# Reading a nanobody interface, one mutation at a time

The target was a putative transcriptional regulator from Hyphomicrobiales, or possibly one domain of it. The site was mostly helical, with short loops, and mixed hydrophobic side chains with charged ones.

Target sequence: MSRLRQILGRNLRLARNRLKLSQEVLAGESGVDRTYVSGIERGLRNPSVDLIEKLAGALGVTAADLITDPAPESLRRKPDEDAEAEASG

The binder was a nanobody (VHH) of 125 residues, which began as: EVQLVESGGGLVQPGGSLTLSCAASGFTVSSYIMAWYRQAPGKKRELVAGIFRTGGTFYMDSVKGRFTISRDNAKNSVYLQMNSLRAEDTAVYYCATIGNPSGPGVLPLEGRDLWGQGTLVTVSS

Backbone model:
């Protein structure tokens, strides 16, 4: 249970959801299987730094953003996710 | 200095077509993920389509197969070709930058998307 894998998985999901992308679309743009993207987001994989950089590039963020805790503002600015949070309150 | 200007909106009958244009100045469109959003009266702004820096494209299910996003790097512009238009496509359409830049010309709006003023598309029988 790697703390960095947990941070990466959370941040990858946040960045992907910011663009409303499916795991399949991100995987296609990044040149990996969708199941590997799913595994990263669940904290179950140990991707190379090169892959982290490729994923970051596909999502319009930096590799540093993906491994920073707490999640940087660049990952939290999401056009639609605030609606979900407000609906629960 | 840094701006996005949409054009091409108008009134069209159901089943019709329109091409929206988005001209960028002050930065290079290929350095960003570019996207089209739309906002119908009384509704939240929603993503419609986007284009990755690599040129790969993505679409929301509601427009897939009917809309095509494209980019012309020489004209520093992004386009949305809209076919088979329906009444539910009526909205103000916005062009936007998404994410951090990967090259020179970093936007001063770090962490926020740059938006155009919008262009109105009305689909009415």
């Amino acid at each position: 249970m790697s703390r960095l894998r947990q941070i990466l998985g959370r941040n990858l999901r946040l960045a992907r959801n910011r663009l409303k992308l499916s795991q399949e679309v991100l995987a296609g743009e990044s040149g990996v299987d969708r199941t590997y993207v799913s595994g990263i987001e669940r904290g179950l994989r140990n991707p190379s730094v090169d892959l982290i950089e490729k994923l970051a590039g596909a999502l319009g963020v930096t590799a540093a953003d993906l491994i920073t805790d707490p999640a940087p503002e660049s990952l939290r600015r999401k056009p639609d996710e605030d609606a979900e949070a407000e609906a629960s309150g | 200095e840094v701006q996005l200007v949409e054009s091409g909106g108008g009134l069209v009958q159901p089943g019709g077509s329109l091409t929206l244009s988005c001209a960028a100045s002050g930065f290079t469109v290929s350095s960003y993920i570019m996207a089209w959003y739309r906002q119908a009266p009384g509704k939240k702004r929603e993503l419609v389509a986007g284009i990755f820096r690599t040129g790969g494209t993505f679409y929301m299910d509601s427009v897939k197969g009917r809309f095509t996003i494209s980019r012309d790097n020489a004209k520093n512009s992004v386009y949305l070709q809209m076919n088979s238009l329906r009444a539910e496509d009526t909205a103000v359409y916005y062009c936007a930058t998404i994410g951090n830049p990967s090259g020179p010309g970093v936007l001063p709006l770090e962490g926020r998307d740059l938006w155009g003023q919008g262009t109105l598309v009305t689909v009415s029988s």

None of these binders was made or tested, and both structures and outcomes are computed. Numbering runs sequentially along each chain and follows no antibody scheme.

In the starting model, the binder's second variable loop, CDR2, faced target L21, V25, E29 and A58. CDR1 touched target L59, CDR3 met target L19 and G60, and the framework reached target K20 and P79. A script chose the mutations, and each variant was built on and compared with the current lead, initially the starting design.

## CDR2 and the surface around target L21 and E29

The first variant, F52→W/D113→E, ranked far lower than the starting design. Binder F52, in CDR2, had rested against target L21, V25, E29 and A58, while D113 in CDR3 only grazed target R18 and P79. The variant had no reliable bound arrangement. Tryptophan may have been too bulky, but the two mutations could not be judged separately.

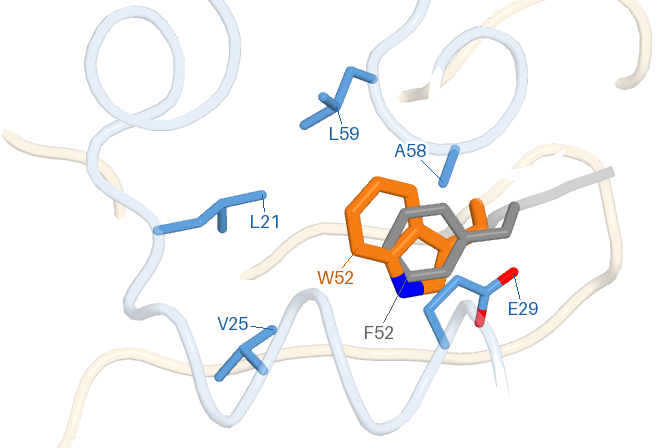
Binder F52→W, with the old side chain in gray, the new one in orange, and target L21, V25, E29, A58 and L59 in blue. In every panel, a dashed line is a polar contact in that particular model; some don't hold up in repeat predictions, and the text doesn't count them.

With F58→M/G111→E, computed binding went down sharply. The ring of binder F58, in CDR2, had lain against target L21, and G111 in CDR3 had brushed target R77. No trustworthy complex emerged. Trading a flat ring for a flexible chain could have been costly, as could adding bulk and charge in place of glycine.

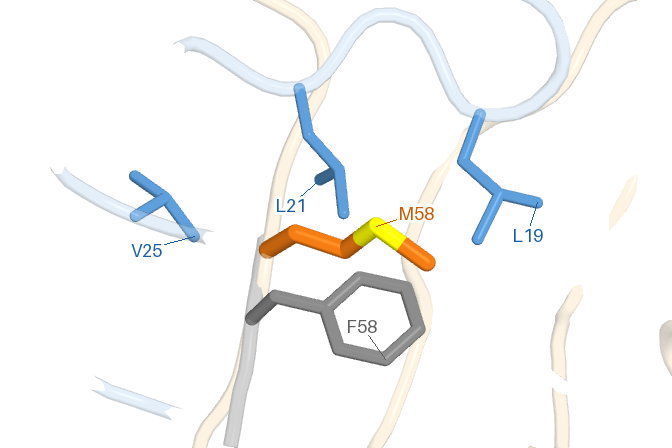
Binder F58→M beside target L19, L21 and V25.

T54→K/G99→I was disfavored by the calculation. In CDR2, T54 had hydrogen-bonded to target E29, while G99 in CDR3 had made marginal contact with target R18 and G60. Lysine might be expected to pair with a glutamate, but the binder's placement was too uncertain to show any such pairing.

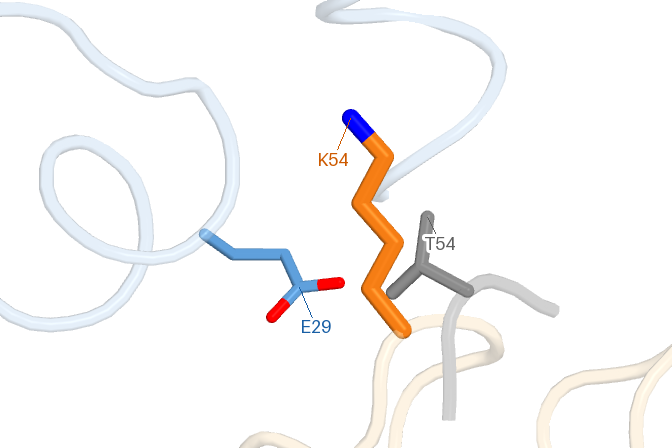
Binder T54→K next to target E29.

Predicted affinity was far lower for F52→I alone. Isoleucine kept this CDR2 position hydrophobic, yet the binder no longer settled convincingly on the target. A short, branched chain probably could not span target L21, V25, E29 and A58 as the phenyl ring had.

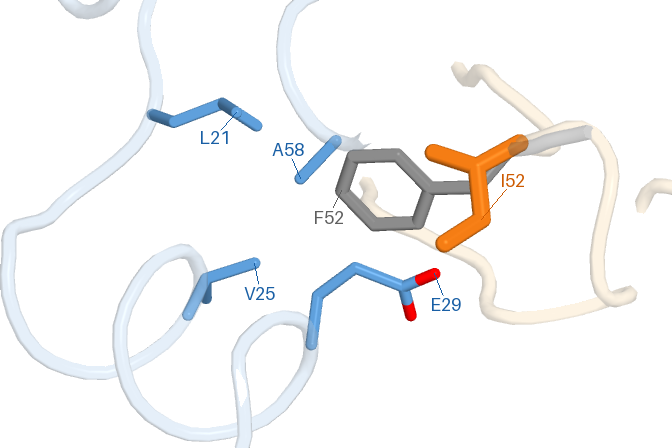
Binder F52→I, laid onto the earlier design's pose, among target L21, V25, E29 and A58.

The single mutation F58→N also ranked far lower. It put a small polar amide where the binder's ring had covered target L21, and left no dependable model of the complex. The likely reason is that a leucine offers nonpolar surface and nothing for an amide to bond with on its side chain.

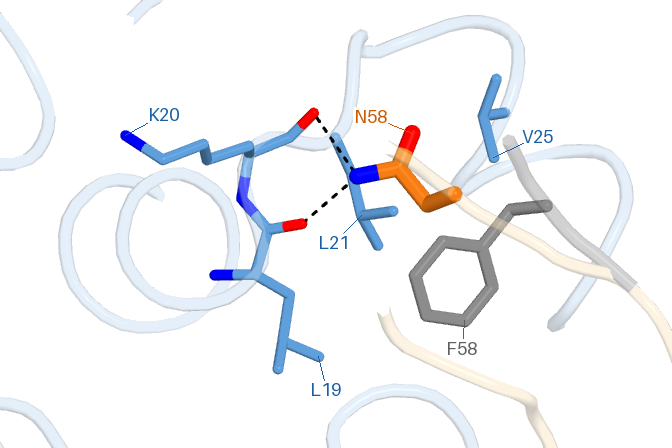
Binder F58→N near target L19, K20, L21 and V25.

For T54→H, computed binding went down. The binder's threonine had both touched target E29 and hydrogen-bonded to it, whereas histidine gave no well-defined binding mode. Histidine can donate a hydrogen bond too, so the trouble may have been its size or geometry.

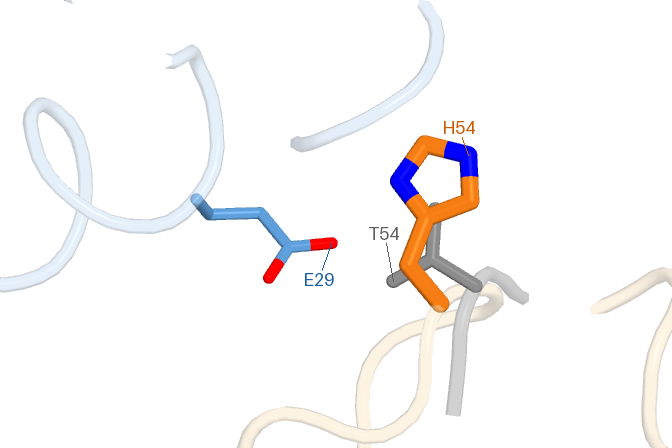
Binder T54→H alongside target E29.

The modelled interface deteriorated badly with T54→V/I98→Y. Valine resembles threonine in shape but lacks the hydroxyl to bond with target E29. In CDR3, tyrosine added bulk where I98 had leaned on target L19. Either change might have mattered, and the complex was too uncertain to tell. The starting design remained the current lead.

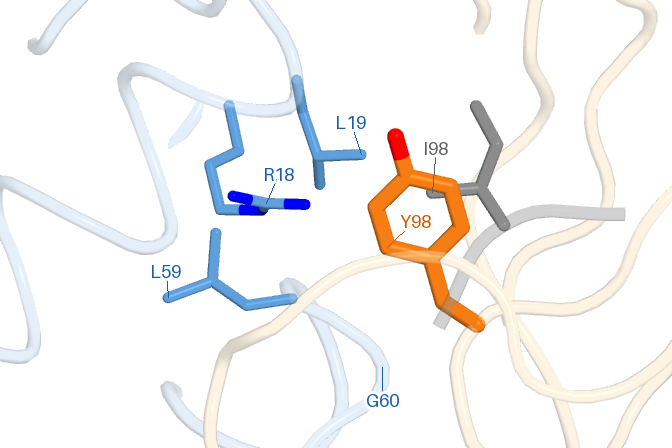
Binder I98→Y with target R18, L19, L59 and G60.

## CDR3 and the target's C-terminal stretch

D113→Y, in CDR3, ranked higher. Where aspartate had scarcely reached target R18 and P79, tyrosine lay against target P79 and D82 and made a backbone hydrogen bond to D82. Neighboring binder R112 also gained contact with target R77. Aromatic rings sit well against proline, and removing a negative charge near the acidic D82 may have helped too. This variant became the current lead.

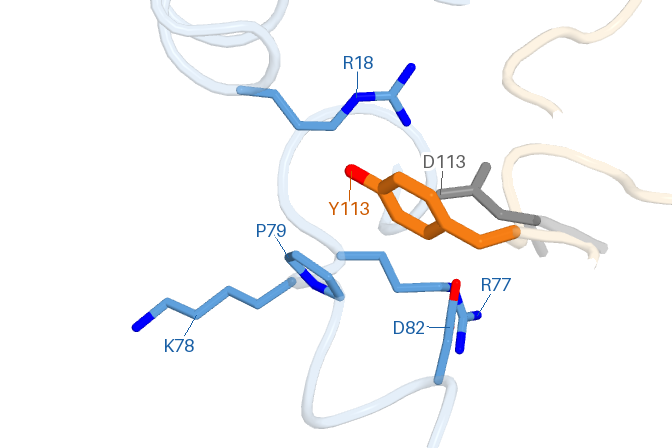
Binder D113→Y, with the old binder laid onto the new pose, beside target R18, R77, K78, P79 and D82.

On that background, T54→S/E110→D sent computed binding up. Binder S54 kept the hydrogen bond to target E29. In CDR3, E110 had only skimmed target S74, but the shorter D110 formed a salt bridge and a backbone hydrogen bond with target R77. Binder F58, N100 and Y113 also picked up contacts with target L19, S74 and R18, respectively. The charge pair is a plausible explanation, though neither mutation was tried alone. Both were carried forward.

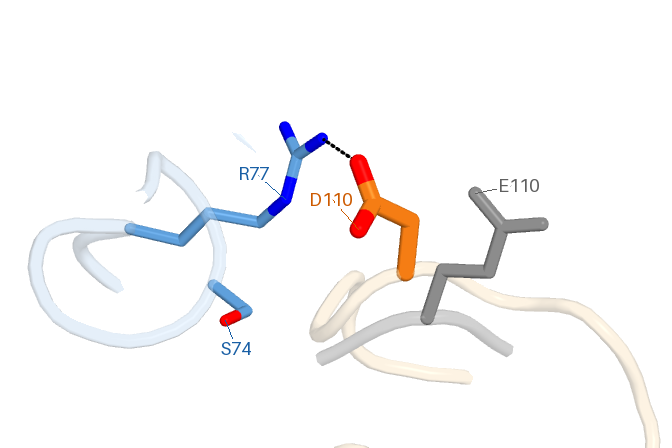
Binder E110→D with target S74 and R77.

## Around target A58, L59 and G60

The calculation strongly disfavored I33→L/F52→W. In the current lead, I33 of CDR1 touched target L19, L59 and G60, next to the patch covered by binder F52. The variant could not be placed with confidence. Both variants containing W52 had now fared poorly, which suggests crowding, although each carried a second mutation.

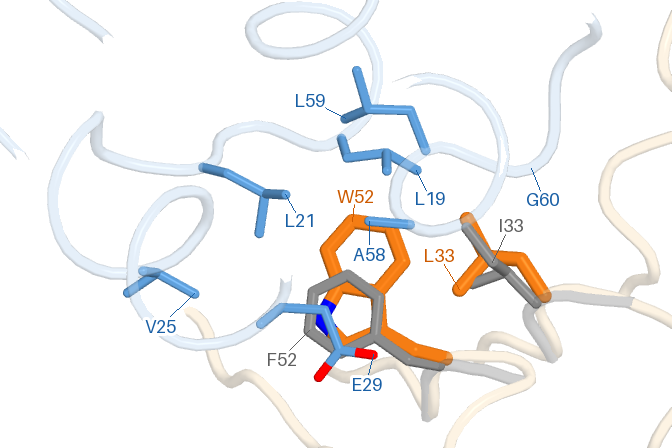
Binder I33→L/F52→W, laid onto the earlier design's pose, with target L19, L21, V25, E29, A58, L59 and G60.

N100→P/Y113→K, both in CDR3, gave much lower predicted affinity. Binder N100 had shared a backbone-to-backbone hydrogen bond with target G60, bonded to D65 and touched S74. Proline, which has no backbone NH, simply rested on target V61. Binder Y113 had engaged target R18, R77, K78, P79 and D82, whereas lysine brought a positive charge close to the positive R18.

The binder shifted, its framework K44 reaching target E84 while its I33, L47 and F58 lost contact with target G60, K20 and L19, respectively. Lost bonds and charge repulsion may both have contributed.

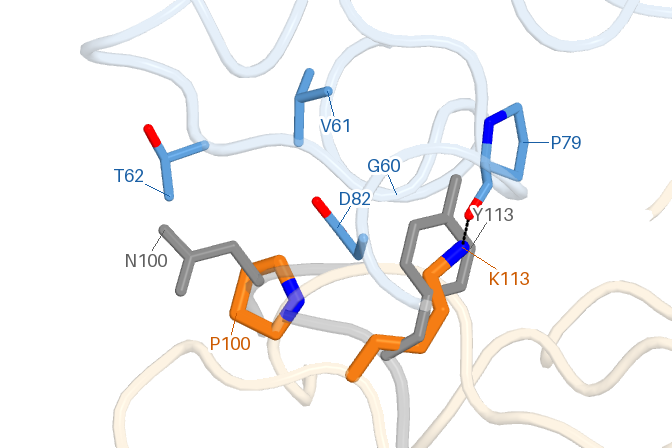
Binder N100→P/Y113→K, with the old binder laid onto the new pose, near target G60, V61, T62, P79 and D82.

With F52→H alone, computed binding fell steeply, and no credible bound position remained. Histidine kept a flat ring in CDR2, but a smaller and more polar one. Together with the isoleucine result, this suggests that the patch formed by target L21, V25 and A58 suited both the shape and the nonpolar character of phenylalanine.

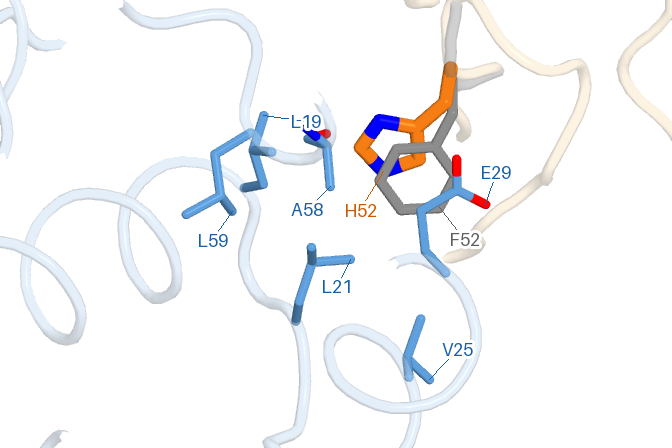
Binder F52→H, laid onto the earlier design's pose, among target L19, L21, V25, E29, A58 and L59.

## Target R18 to L21 and the loops facing them

The modelled interface improved with F58→W/G105→S. Binder W58 kept the contact with target L21 and added a hydrogen bond to the backbone of target L19, which the indole NH can make and a phenyl ring cannot. Elsewhere, binder I33 and L47 lost contact with target G60 and L19, respectively, and binder N100 lost its bond to target D65.

Position 105, in CDR3, had no consistent contact with the target before or after. That makes tryptophan the likelier contributor, though an effect of serine on the loop cannot be excluded. Both mutations entered the current lead.

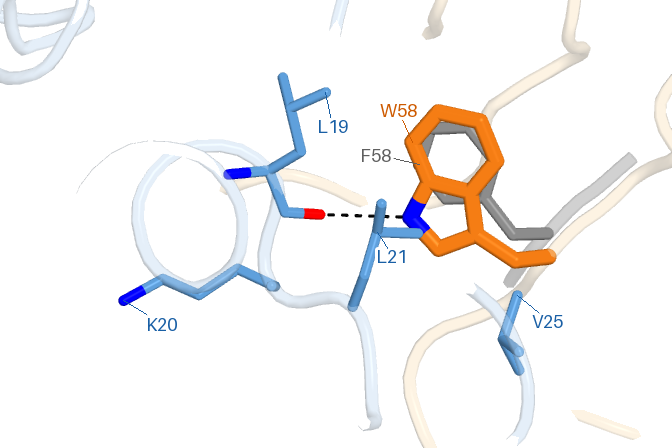
Binder F58→W beside target L19, K20, L21 and V25.

S54→N/I98→E ranked far lower. The local contacts did little to explain this: binder N54 still bonded to target E29, and E98 still touched target L19 while adding a salt bridge to R18. However, the binder moved. Its P101 gained contact with target G60 and V61, but its G111 and Y113 lost backbone hydrogen bonds to target R18 and D82, and its R112 left target R77. The new salt bridge may have come at the expense of the rest of CDR3.

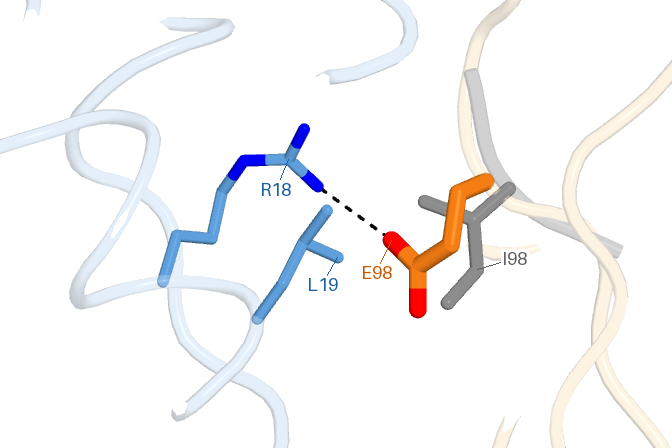
Binder I98→E next to target R18 and L19.

Y113→W left predicted affinity essentially unchanged. The binder's tryptophan covered target R77, K78, P79 and D82, as tyrosine had, and reached R18 as well. It lacked the hydrogen bond to the backbone of target R77 and the backbone bond to D82, so broader packing may have offset lost polar contacts. The current lead kept Y113.

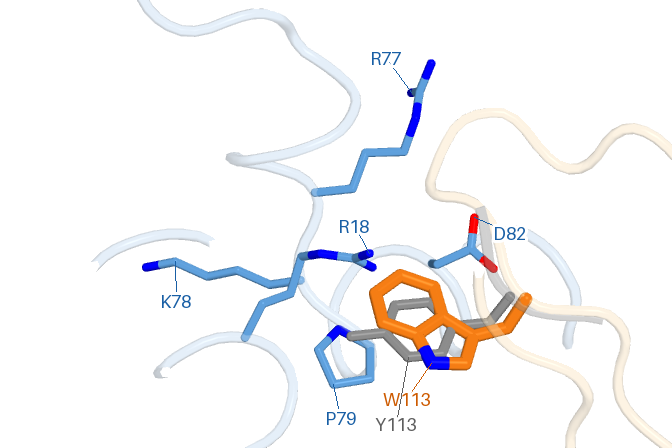
Binder Y113→W with target R18, R77, K78, P79 and D82.

Computed binding went down with R53→H/G111→Q. In CDR2, R53 had lain against target G57 and bonded to its backbone, while the shorter histidine hardly reached it. In CDR3, Q111 made no lasting contact, losing glycine's backbone hydrogen bond to target R18. Binder R112 and Y113 also lost packing against target R77, and Y113 its backbone bond to D82. Glycine's flexibility may have supported that stretch, but its effect was not isolated.

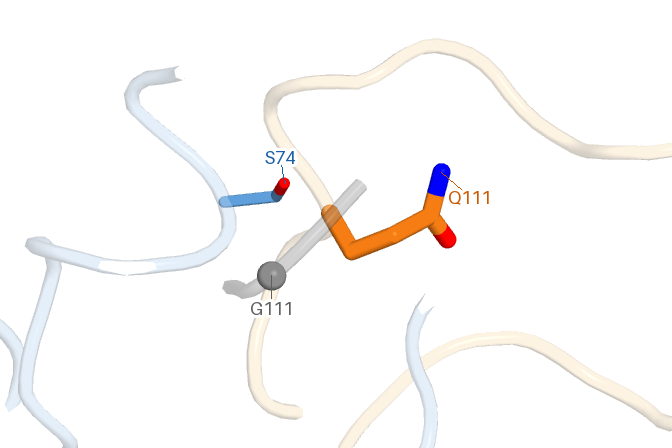
Binder G111→Q near target S74.

W58→L/N100→M was heavily disfavored by the calculation, and the binder's placement became unreliable. Leucine could supply neither a ring for target L21 nor a side-chain hydrogen bond to target L19. Methionine's role was less clear, since binder N100 had held target G60 through its backbone, which another residue could in principle do.

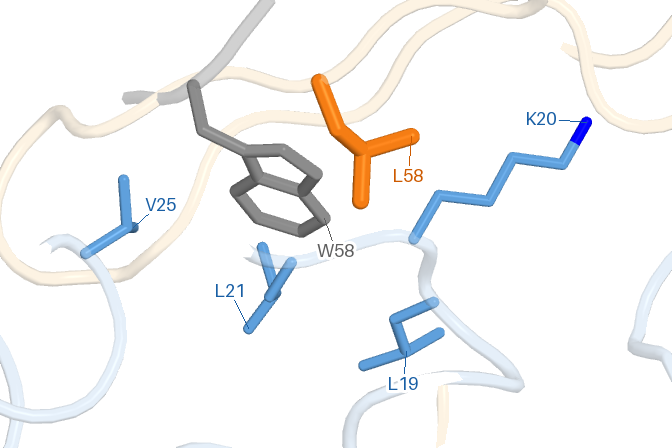
Binder W58→L beside target L19, K20, L21 and V25.

W58→F/Y113→D restored two starting residues, and predicted affinity was far lower. Binder F58 still touched target L21 but had no bond to L19. Binder D113 formed a salt bridge with target R18, giving up tyrosine's contacts with R77, K78, P79 and D82. Binder G111 lost its bond to target R18, while framework L47 regained contact with target L19. The result agreed with the earlier preference for tyrosine over aspartate, though each mutation's share was unknown.

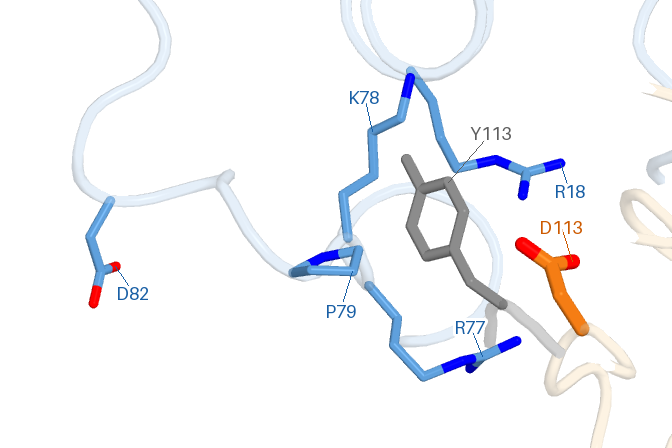
Binder Y113→D with target R18, R77, K78, P79 and D82.

With G56→N/W58→L, both in CDR2, the modelled interface deteriorated severely. Binder G56 had only brushed target E29, while W58 had engaged target L19 and L21. No dependable complex was found. Losing the ring fits the other results at position 58, although replacing glycine could also have strained the loop. Neither mutation was kept.

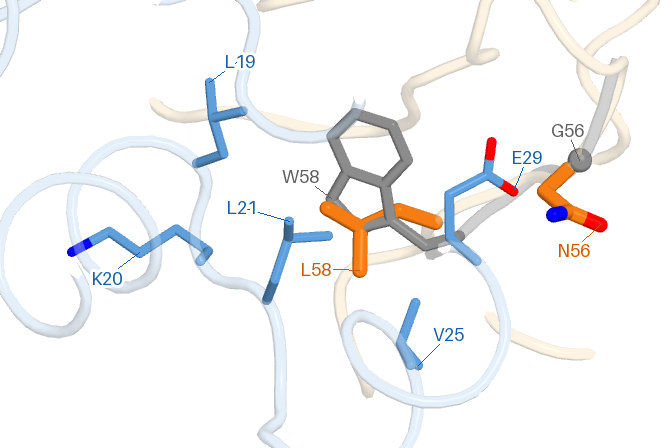
Binder G56→N/W58→L, laid onto the earlier design's pose, near target L19, K20, L21, V25 and E29.

## The interface as a whole

The best design overall carried T54→S/F58→W/G105→S/E110→D/D113→Y. It ranked far higher than the start, and its interface was predicted with confidence.

Final sequence: EVQLVESGGGLVQPGGSLTLSCAASGFTVSSYIMAWYRQAPGKKRELVAGIFRSGGTWYMDSVKGRFTISRDNAKNSVYLQMNSLRAEDTAVYYCATIGNPSGPSVLPLDGRYLWGQGTLVTVSS

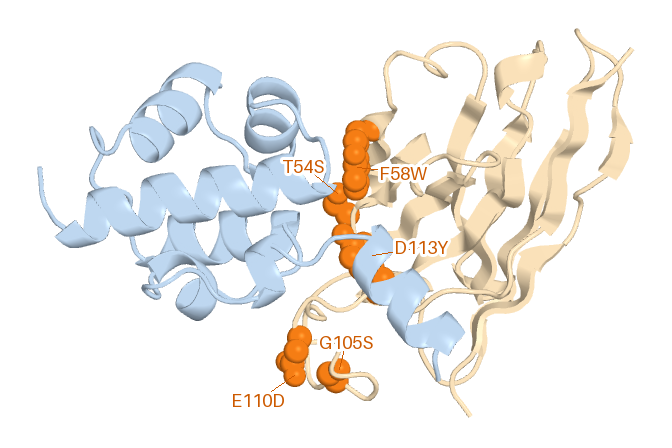
The whole final complex, with the target in pale blue, the binder in pale orange and the side chains that differ from the start as orange spheres.

The framework took part alongside the loops. Binder Y37, K44, R45 and W115 lined the target's C-terminal stretch from P79 to E86, while binder L47 and M60 touched target K20. The salt bridge from binder D110 to target R77 was not among the final model's main contacts, so its importance remains uncertain.

For this target, the predictions favor an interface carried by three aromatic binder positions. At 52 they favor phenylalanine against target L21, V25, E29 and A58. At 58 they favor a ring over target L21, probably best as tryptophan, which can also bond to the backbone of L19. At 113, tyrosine and tryptophan serve about equally against target P79 and its neighbors. Around these, the favored designs have a small hydroxyl side chain at binder position 54 for target E29, hydrophobic I33 and I98 for target L59 and L19, and a backbone hydrogen bond from binder N100 to target G60.

The predictions argue most directly against isoleucine or histidine at binder position 52, histidine at 54, asparagine at 58 and aspartate at 113. Paired mutations give weaker grounds for avoiding tryptophan at 52, leucine or methionine at 58, proline at 100, lysine at 113 and the loss of G111. A salt bridge to target R18 appeared in two variants that ranked far lower, so the predictions favor preserving the aromatic packing and backbone hydrogen bonds over trading them for a charge pair.